User: The target is the copper-sensing transcriptional repressor CsoR, from the Terrabacteria group: MLADHKSVKRKLNIIKGQIEGLINMVDEDRYCIEISDQVLAAIGLLKSVNKEVINAHLEGCVVKALNSSNEDEIKAKIDEISTTLNKLLK
The starting design is a 75-residue minibinder: DSEEEIKALEKIEKEAKKALKKAKKALKKAEKAIKKNGGKDKKDKKKVKKARILILNLLIALVRIRLQIIMLQDA

This is the structural model for those sequences.
Amino acid sequence: MLADHKSVKRKLNIIKGQIEGLINMVDEDRYCIEISDQVLAAIGLLKSVNKEVINAHLEGCVVKALNSSNEDEIKAKIDEISTTLNKLLK
Amino acid sequence: DSEEEIKALEKIEKEAKKALKKAKKALKKAEKAIKKNGGKDKKDKKKVKKARILILNLLIALVRIRLQIIMLQDA
Repeated sequence: MLADHKSVKRKLNIIKGQIEGLINMVDEDRYCIEISDQVLAAIGLLKSVNKEVINAHLEGCVVKALNSSNEDEIKAKIDEISTTLNKLLK
Repeated sequence: DSEEEIKALEKIEKEAKKALKKAKKALKKAEKAIKKNGGKDKKDKKKVKKARILILNLLIALVRIRLQIIMLQDA
């Protein structure tokens, strides 16, 4: 993974705390809108992690494609990135 | 406002999709030329490589645009 491990782990640890807090809110029978707001906050941070991880990978793909003389490697990257795009469009 | 930003990104996405379609057509044309002459024309092999690199770069751009739209949709 080309993304900064420390940055990604820091966000994931925050999300872990958010999930633990959500479990406690359920145990406390908290109001549903309060739980929903906290769920949305966790979703936002998960999206930020995904963007960071994928963008770092894409930067590596650009460099490799520009320097590659291996046609099969370029084709494989096209297929990989095309699949990733299709998953994001769902 | 994030709705205005999403709209601008969707316009760029549409233009990148049009360019991708053109690059895929150029690739098919270059591949056909190689089949006809058995790959003996160096110019045709360069066109295939150029088209594949362009396709990859456009796909990368499209992924980046879509990731940004996804980030903004819940802002």
How does it sit?

Model: Its second helix lies along the target's helices. Binder Leu56, Leu59, Ile60 and Val63 cover a hydrophobic patch that includes target Leu58, Ile78, Ile81 and Leu85. At either end, binder Arg52 and Asp74 form salt bridges with target Glu71 and Lys47, respectively. Every structure and outcome here comes from computation, without experimental confirmation.

User: What is the expected outcome of changing binder arginine 52 to lysine, valine 63 to glutamate and glutamine 68 to glutamate?

Model: Probably greatly diminished binding, so the start remains the incumbent, the best design so far. No reliable pose emerges. Val63 originally touches target Leu58 and Leu85, where burying a charge could be costly, though this trial cannot separate the substitutions.

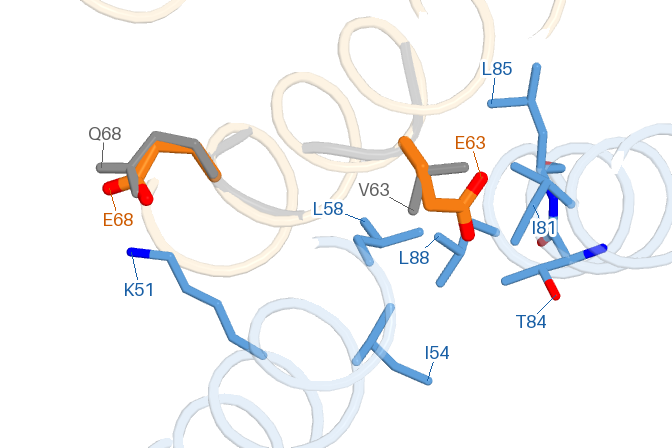
Valine 63 and glutamine 68 to glutamate, overlaid on the earlier pose near target Lys51, Leu58 and Leu85, with old side chains gray, new ones orange and target residues blue. Throughout, dashed lines are the polar contacts of just the one model drawn; the text follows the consensus of the predictions, so the two can differ.

User: Say whether arginine 52 to tyrosine, isoleucine 53 to methionine and arginine 64 to isoleucine raise binding.

Model: They don't; predicted binding falls sharply. In the incumbent, Arg52 pairs with target Glu71, while Ile53 and Arg64 only graze the target. The variant's placement is too uncertain for contacts to explain the fall.

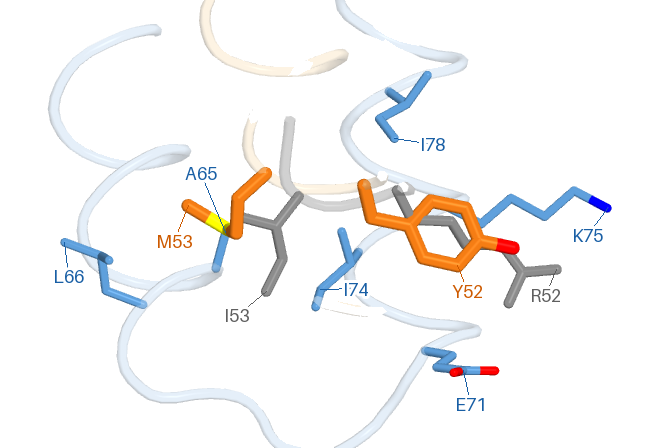
Arginine 52 to tyrosine and isoleucine 53 to methionine, near target Leu66, Glu71 and Lys75.

User: How does asparagine 57 to leucine with aspartate 74 to alanine fare?

Model: It is predicted to fare better and becomes the incumbent. Leu57 rests against target Val62, which asparagine only brushed, plausibly a better hydrophobic match. Ala74 gives up the salt bridge to target Lys47, but the binder backbone at Ile70 and Gln73 now hydrogen-bonds to that lysine. Either substitution could be responsible.

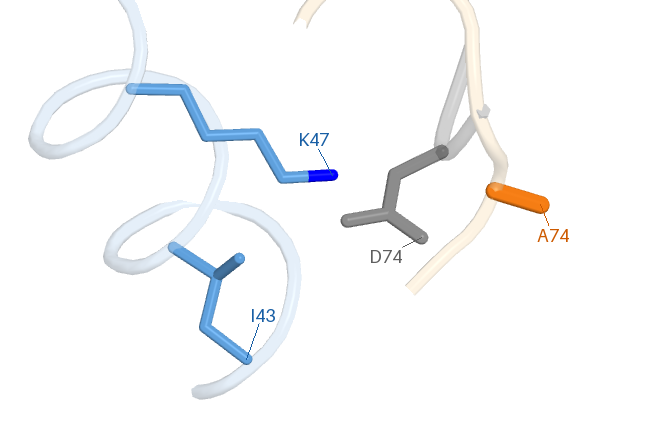
Aspartate 74 to alanine, near target Ile43 and Lys47.

User: After leucine 56 to arginine and valine 63 to threonine, does the binder attach better?

Model: No, it is expected to attach far less well, and it has no dependable pose. Leu56 had nestled against target Lys77, Ile78 and Ile81, so arginine may bring charge onto a greasy surface beside another positive residue. Threonine also adds polarity.

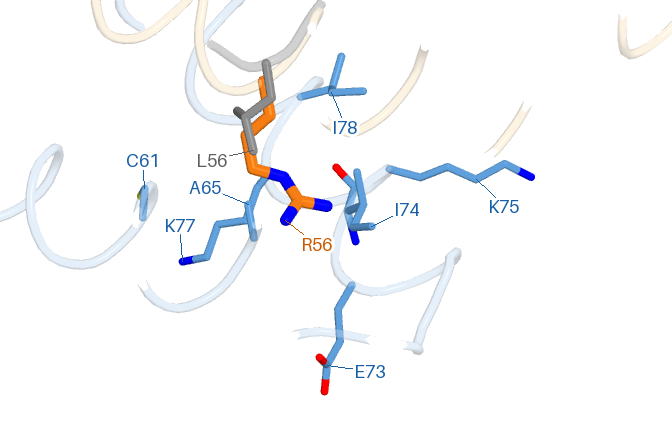
Leucine 56 to arginine, overlaid on the earlier pose near target Lys77 and Ile78.

User: In which direction do valine 48 to arginine and arginine 64 to lysine push binding?

Model: Nowhere much; predicted binding stays put, as does the incumbent. Arg48 gains a salt bridge to target Glu71, which valine scarcely reached, and Lys64 keeps arginine's contact with target Leu58. A peripheral salt bridge may gain little in competition with water.

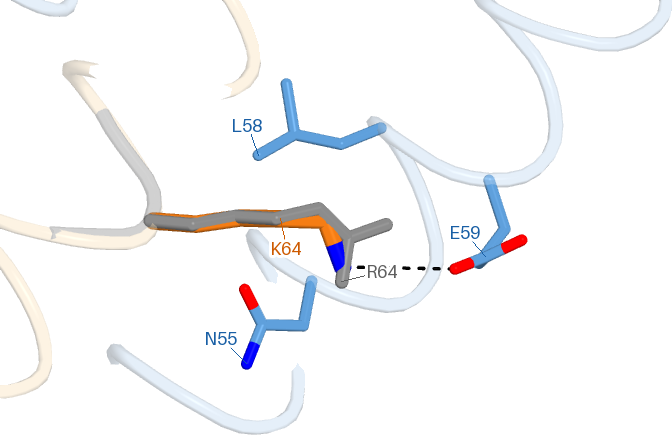
Arginine 64 to lysine, near target Asn55, Leu58 and Glu59.

User: Does arginine 52 to tyrosine with leucine 57 to methionine weaken or strengthen the association?

Model: Neither appreciably, by prediction, so the incumbent stays. Tyr52 loses the salt bridge but lies against target Glu71, Lys75 and Ile78, while Met57 reaches target Leu66 as well as Val62. Added packing may offset the lost charge pair.

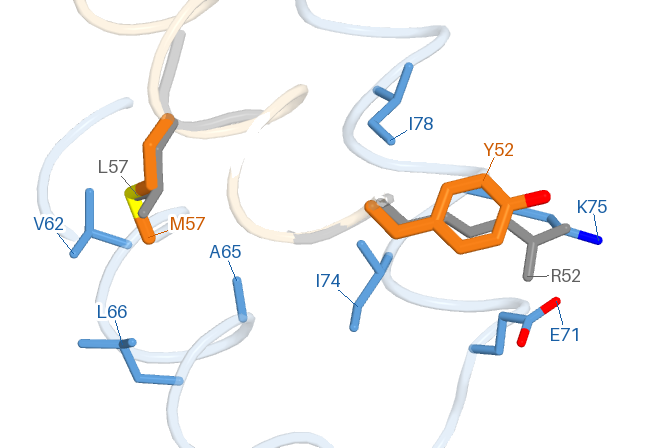
Arginine 52 to tyrosine and leucine 57 to methionine, near target Val62, Leu66 and Glu71.

User: What is expected from leucine 57 to phenylalanine and arginine 64 to tryptophan?

Model: Probably much weaker binding. Leu57 and Arg64 had touched target Val62 and Leu58, respectively; the variant cannot be placed reliably. Two bulky rings might crowd this side of the helix.

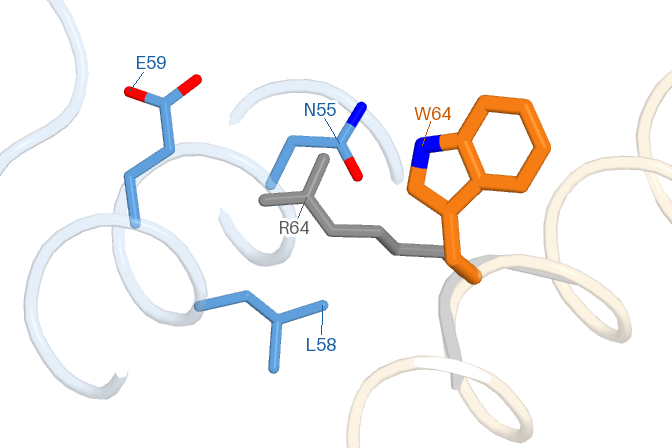
Arginine 64 to tryptophan, near target Asn55, Leu58 and Glu59.

User: Do isoleucine 60 to leucine and isoleucine 70 to glutamine raise binding?

Model: They don't; they lower predicted binding greatly. Leu60 keeps target Leu58 and Val62 but loses Cys61 and Ile81. Gln70 trades packing against target Lys47 and Leu88 for a hydrogen bond to the latter's backbone, which may poorly repay the lost nonpolar contact.

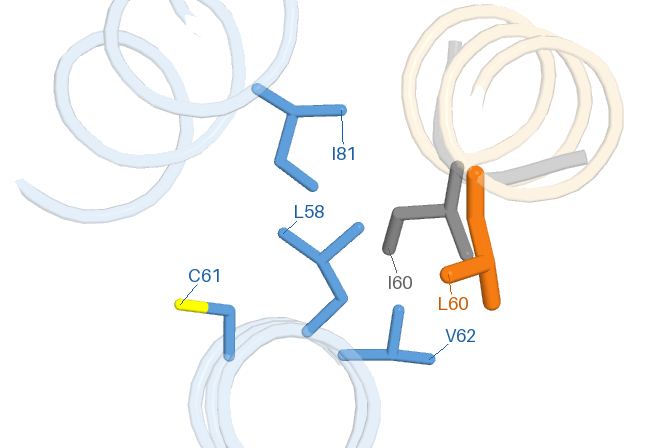
Isoleucine 60 to leucine, near target Leu58, Cys61, Val62 and Ile81.

User: How does leucine 59 to serine with arginine 64 to glutamine compare with the incumbent?

Model: It fares far worse in the prediction. Leu59 had covered target Ile78, Ile81 and Ser82, whereas serine hardly reaches that surface. Gln64 merely skims target Leu58, where arginine had packed. Uncovering the hydrophobic patch is a likely cost.

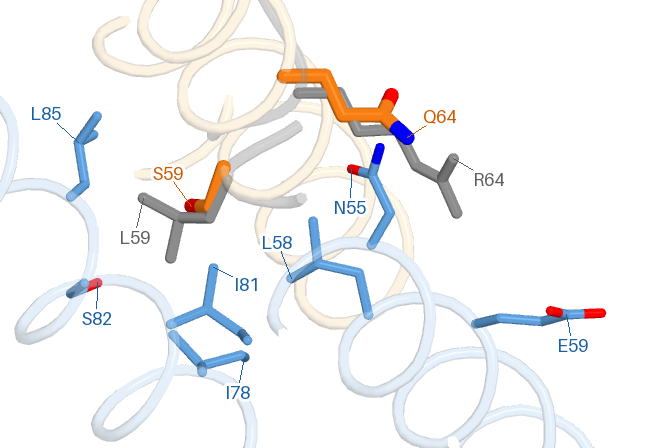
Leucine 59 to serine and arginine 64 to glutamine, near target Leu58, Ile78 and Ile81.

User: Does it attach better after lysine 49 to arginine, isoleucine 60 to alanine and valine 63 to threonine?

Model: Yes, it is predicted to attach better, and all three carry forward. Arg49 keeps lysine's hydrogen bond to the backbone of target Ser68, adding one to that of Leu66 and a salt bridge with Glu71. Ala60 loses most of isoleucine's packing, and Thr63 keeps target Leu58 but loses Leu85. Meanwhile, binder Ile53 and Leu56 gain contact with target Ala65. The smaller alanine may let the helix resettle, though no substitution is isolated.

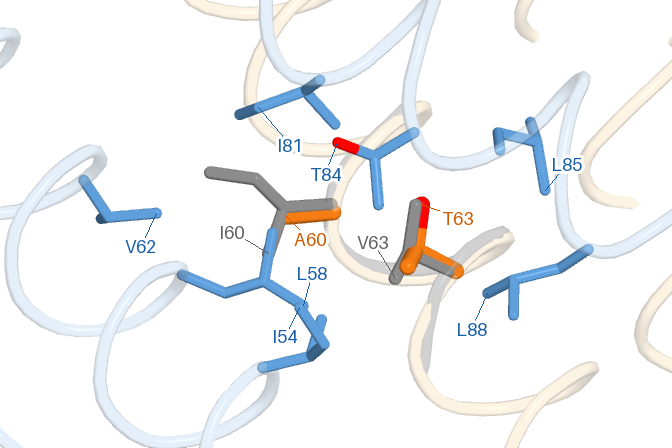
Valine 63 to threonine and isoleucine 60 to alanine, near target Leu58, Val62 and Leu85.

User: Which way do threonine 63 to tyrosine and isoleucine 70 to valine push binding?

Model: Steeply downward, as modelled. Tyr63 reaches beyond target Leu58 to Ile54, Thr84, Leu85 and Leu88, but Val70 loses hold of target Lys47 and Leu88, and binder Leu56, Leu59 and Leu67 shed contacts. The ring may wedge the helices apart, or valine may be too short.

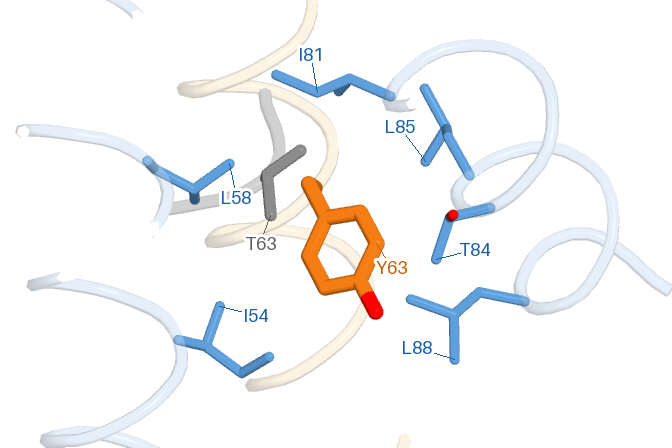
Threonine 63 to tyrosine, near target Ile54, Leu58, Leu85 and Leu88.

User: Does glutamate 13 to leucine with alanine 75 to glycine weaken or strengthen the association?

Model: Neither; computed binding is about level, and the incumbent stays. Position 13, on the binder's first helix, hardly engages the target either way. Terminal Gly75 swaps packing against target Leu40 for a backbone hydrogen bond to Lys47. Both positions seem peripheral.

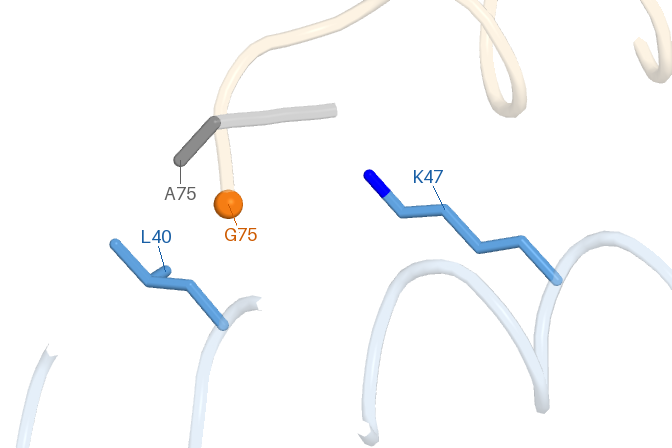
Alanine 75 to glycine, near target Leu40 and Lys47.

User: What is the expected outcome of leucine 56 to valine and methionine 71 to valine?

Model: Probably improved binding, making this the incumbent. Val56 retains target Val62, Ala65 and Ile78 while releasing Lys77 and Ile81. Val71 retains target Lys47 and Lys51 while releasing Ser48. Binder Leu59 regains target Ile78, so compact side chains may seat the helix better, though their separate contributions are unknown.

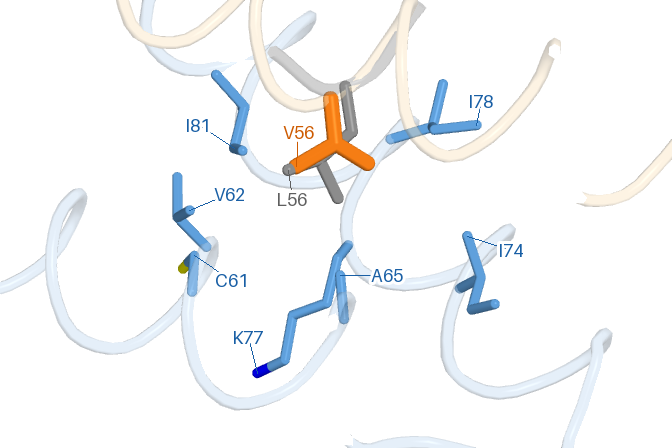
Leucine 56 to valine, near target Val62, Ala65 and Ile78.

User: Say whether arginine 52 to asparagine and leucine 59 to methionine raise binding.

Model: They don't; predicted binding drops a long way. Asn52 replaces the salt bridge to target Glu71 with a hydrogen bond, Met59 loses target Ile78, and binder Leu62 slips off target Leu85. Both the shorter reach at 52 and the altered shape at 59 could matter.

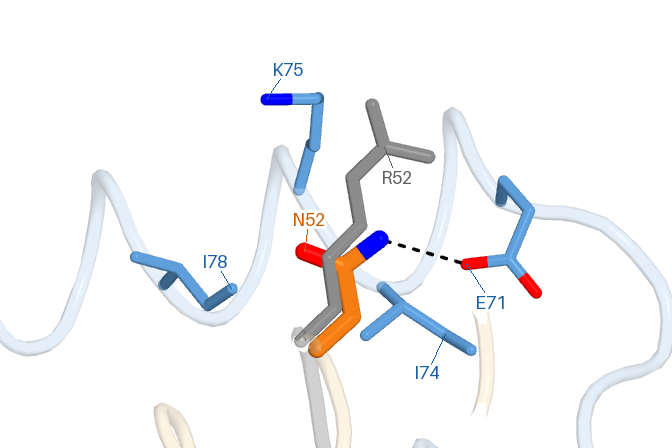
Arginine 52 to asparagine, near target Glu71, Ile74 and Ile78.

User: How does valine 56 to serine with glutamine 68 to glutamate fare?

Model: Far worse, by prediction, with no trustworthy pose. Serine probably suits target Val62, Ala65 and Ile78 less well than valine does. Gln68 had hydrogen-bonded to target Lys51; glutamate could in principle pair with it, so its role is unclear.

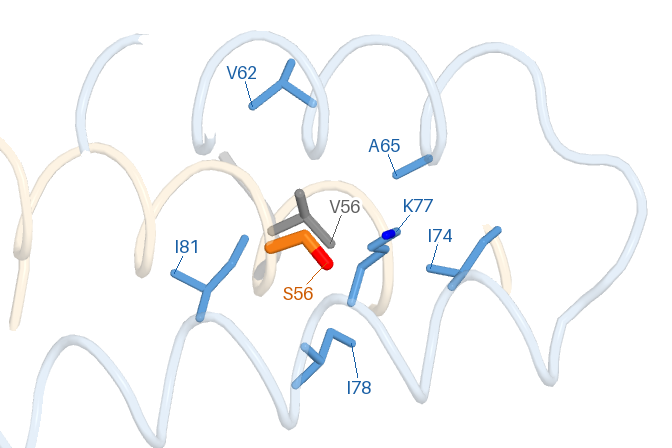
Valine 56 to serine, overlaid on the earlier pose near target Val62, Ala65 and Ile78.

User: After leucine 57 to tyrosine and arginine 64 to glutamine, does it attach better?

Model: No, it is modelled to attach about as before, and the incumbent stays. Packing against target Val62 and Leu58 fades to glancing contact, apparently at little cost. Tolerance of Gln64 here suggests that Ser59 drove the loss when those two came together.

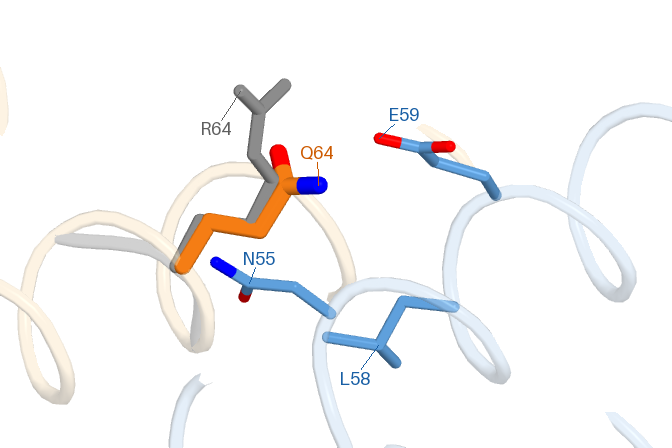
Arginine 64 to glutamine, near target Asn55, Leu58 and Glu59.

User: In which direction do leucine 62 to glutamate and arginine 64 to histidine push binding?

Model: Downward, in the prediction. Glu62 still touches target Leu85, but places a charge against a hydrophobic side chain, probably unfavorably. His64 exchanges packing against target Leu58 for a hydrogen bond to Asn55 and may share the blame.

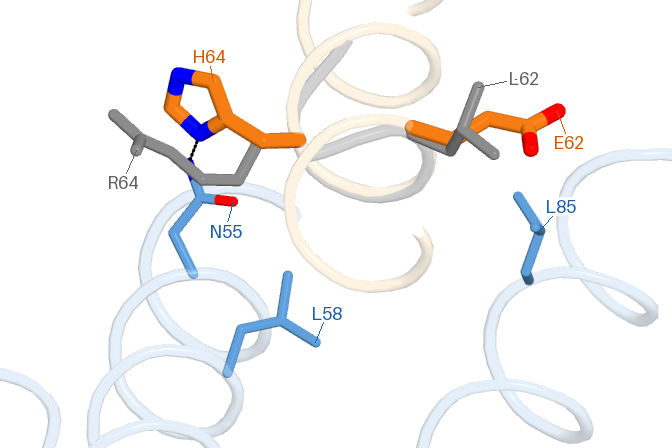
Arginine 64 to histidine and leucine 62 to glutamate, near target Asn55, Leu58 and Leu85.

User: Which design is best overall?

Model: The incumbent, carrying Arg49, Val56, Leu57, Ala60, Thr63, Val71 and Ala74, has a confidently modelled interface and is predicted to bind far better than the start.
Its sequence is: DSEEEIKALEKIEKEAKKALKKAKKALKKAEKAIKKNGGKDKKDKKKVRKARILIVLLLAALTRIRLQIIVLQAA

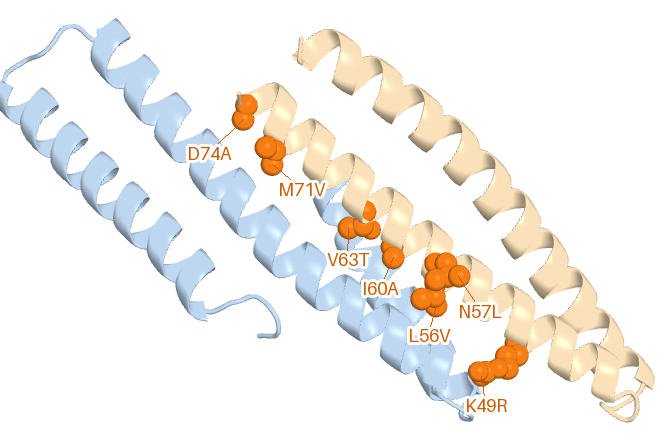
The final complex, with the target pale blue, the binder pale orange and side chains that differ from the start as orange spheres.

User: What does this target want from a binder?

Model: The predictions favor a helix with an aliphatic face: Val56 against target Val62, Ala65 and Ile78; Leu59 against target Ile78 and Ile81; Leu62 against target Leu85; and Leu67 and Ile70 against target Leu88. Compact side chains suit binder positions 56, 60, 63 and 71, at least in combination. Around that face, the favored design has Arg49 bonding to the target backbone at Leu66 and Ser68, Arg52 pairing with target Glu71, and Gln68 bonding to target Lys51. Binder positions 57 and 64 tolerate some variety.

The predictions disfavor variants with charge at 56, 62 or 63, serine at 56 or 59, a large ring at 63, or a shorter or polar residue at 70. Because substitutions come in groups, each of these preferences is an inference, but overall fit appears to matter more than added contacts.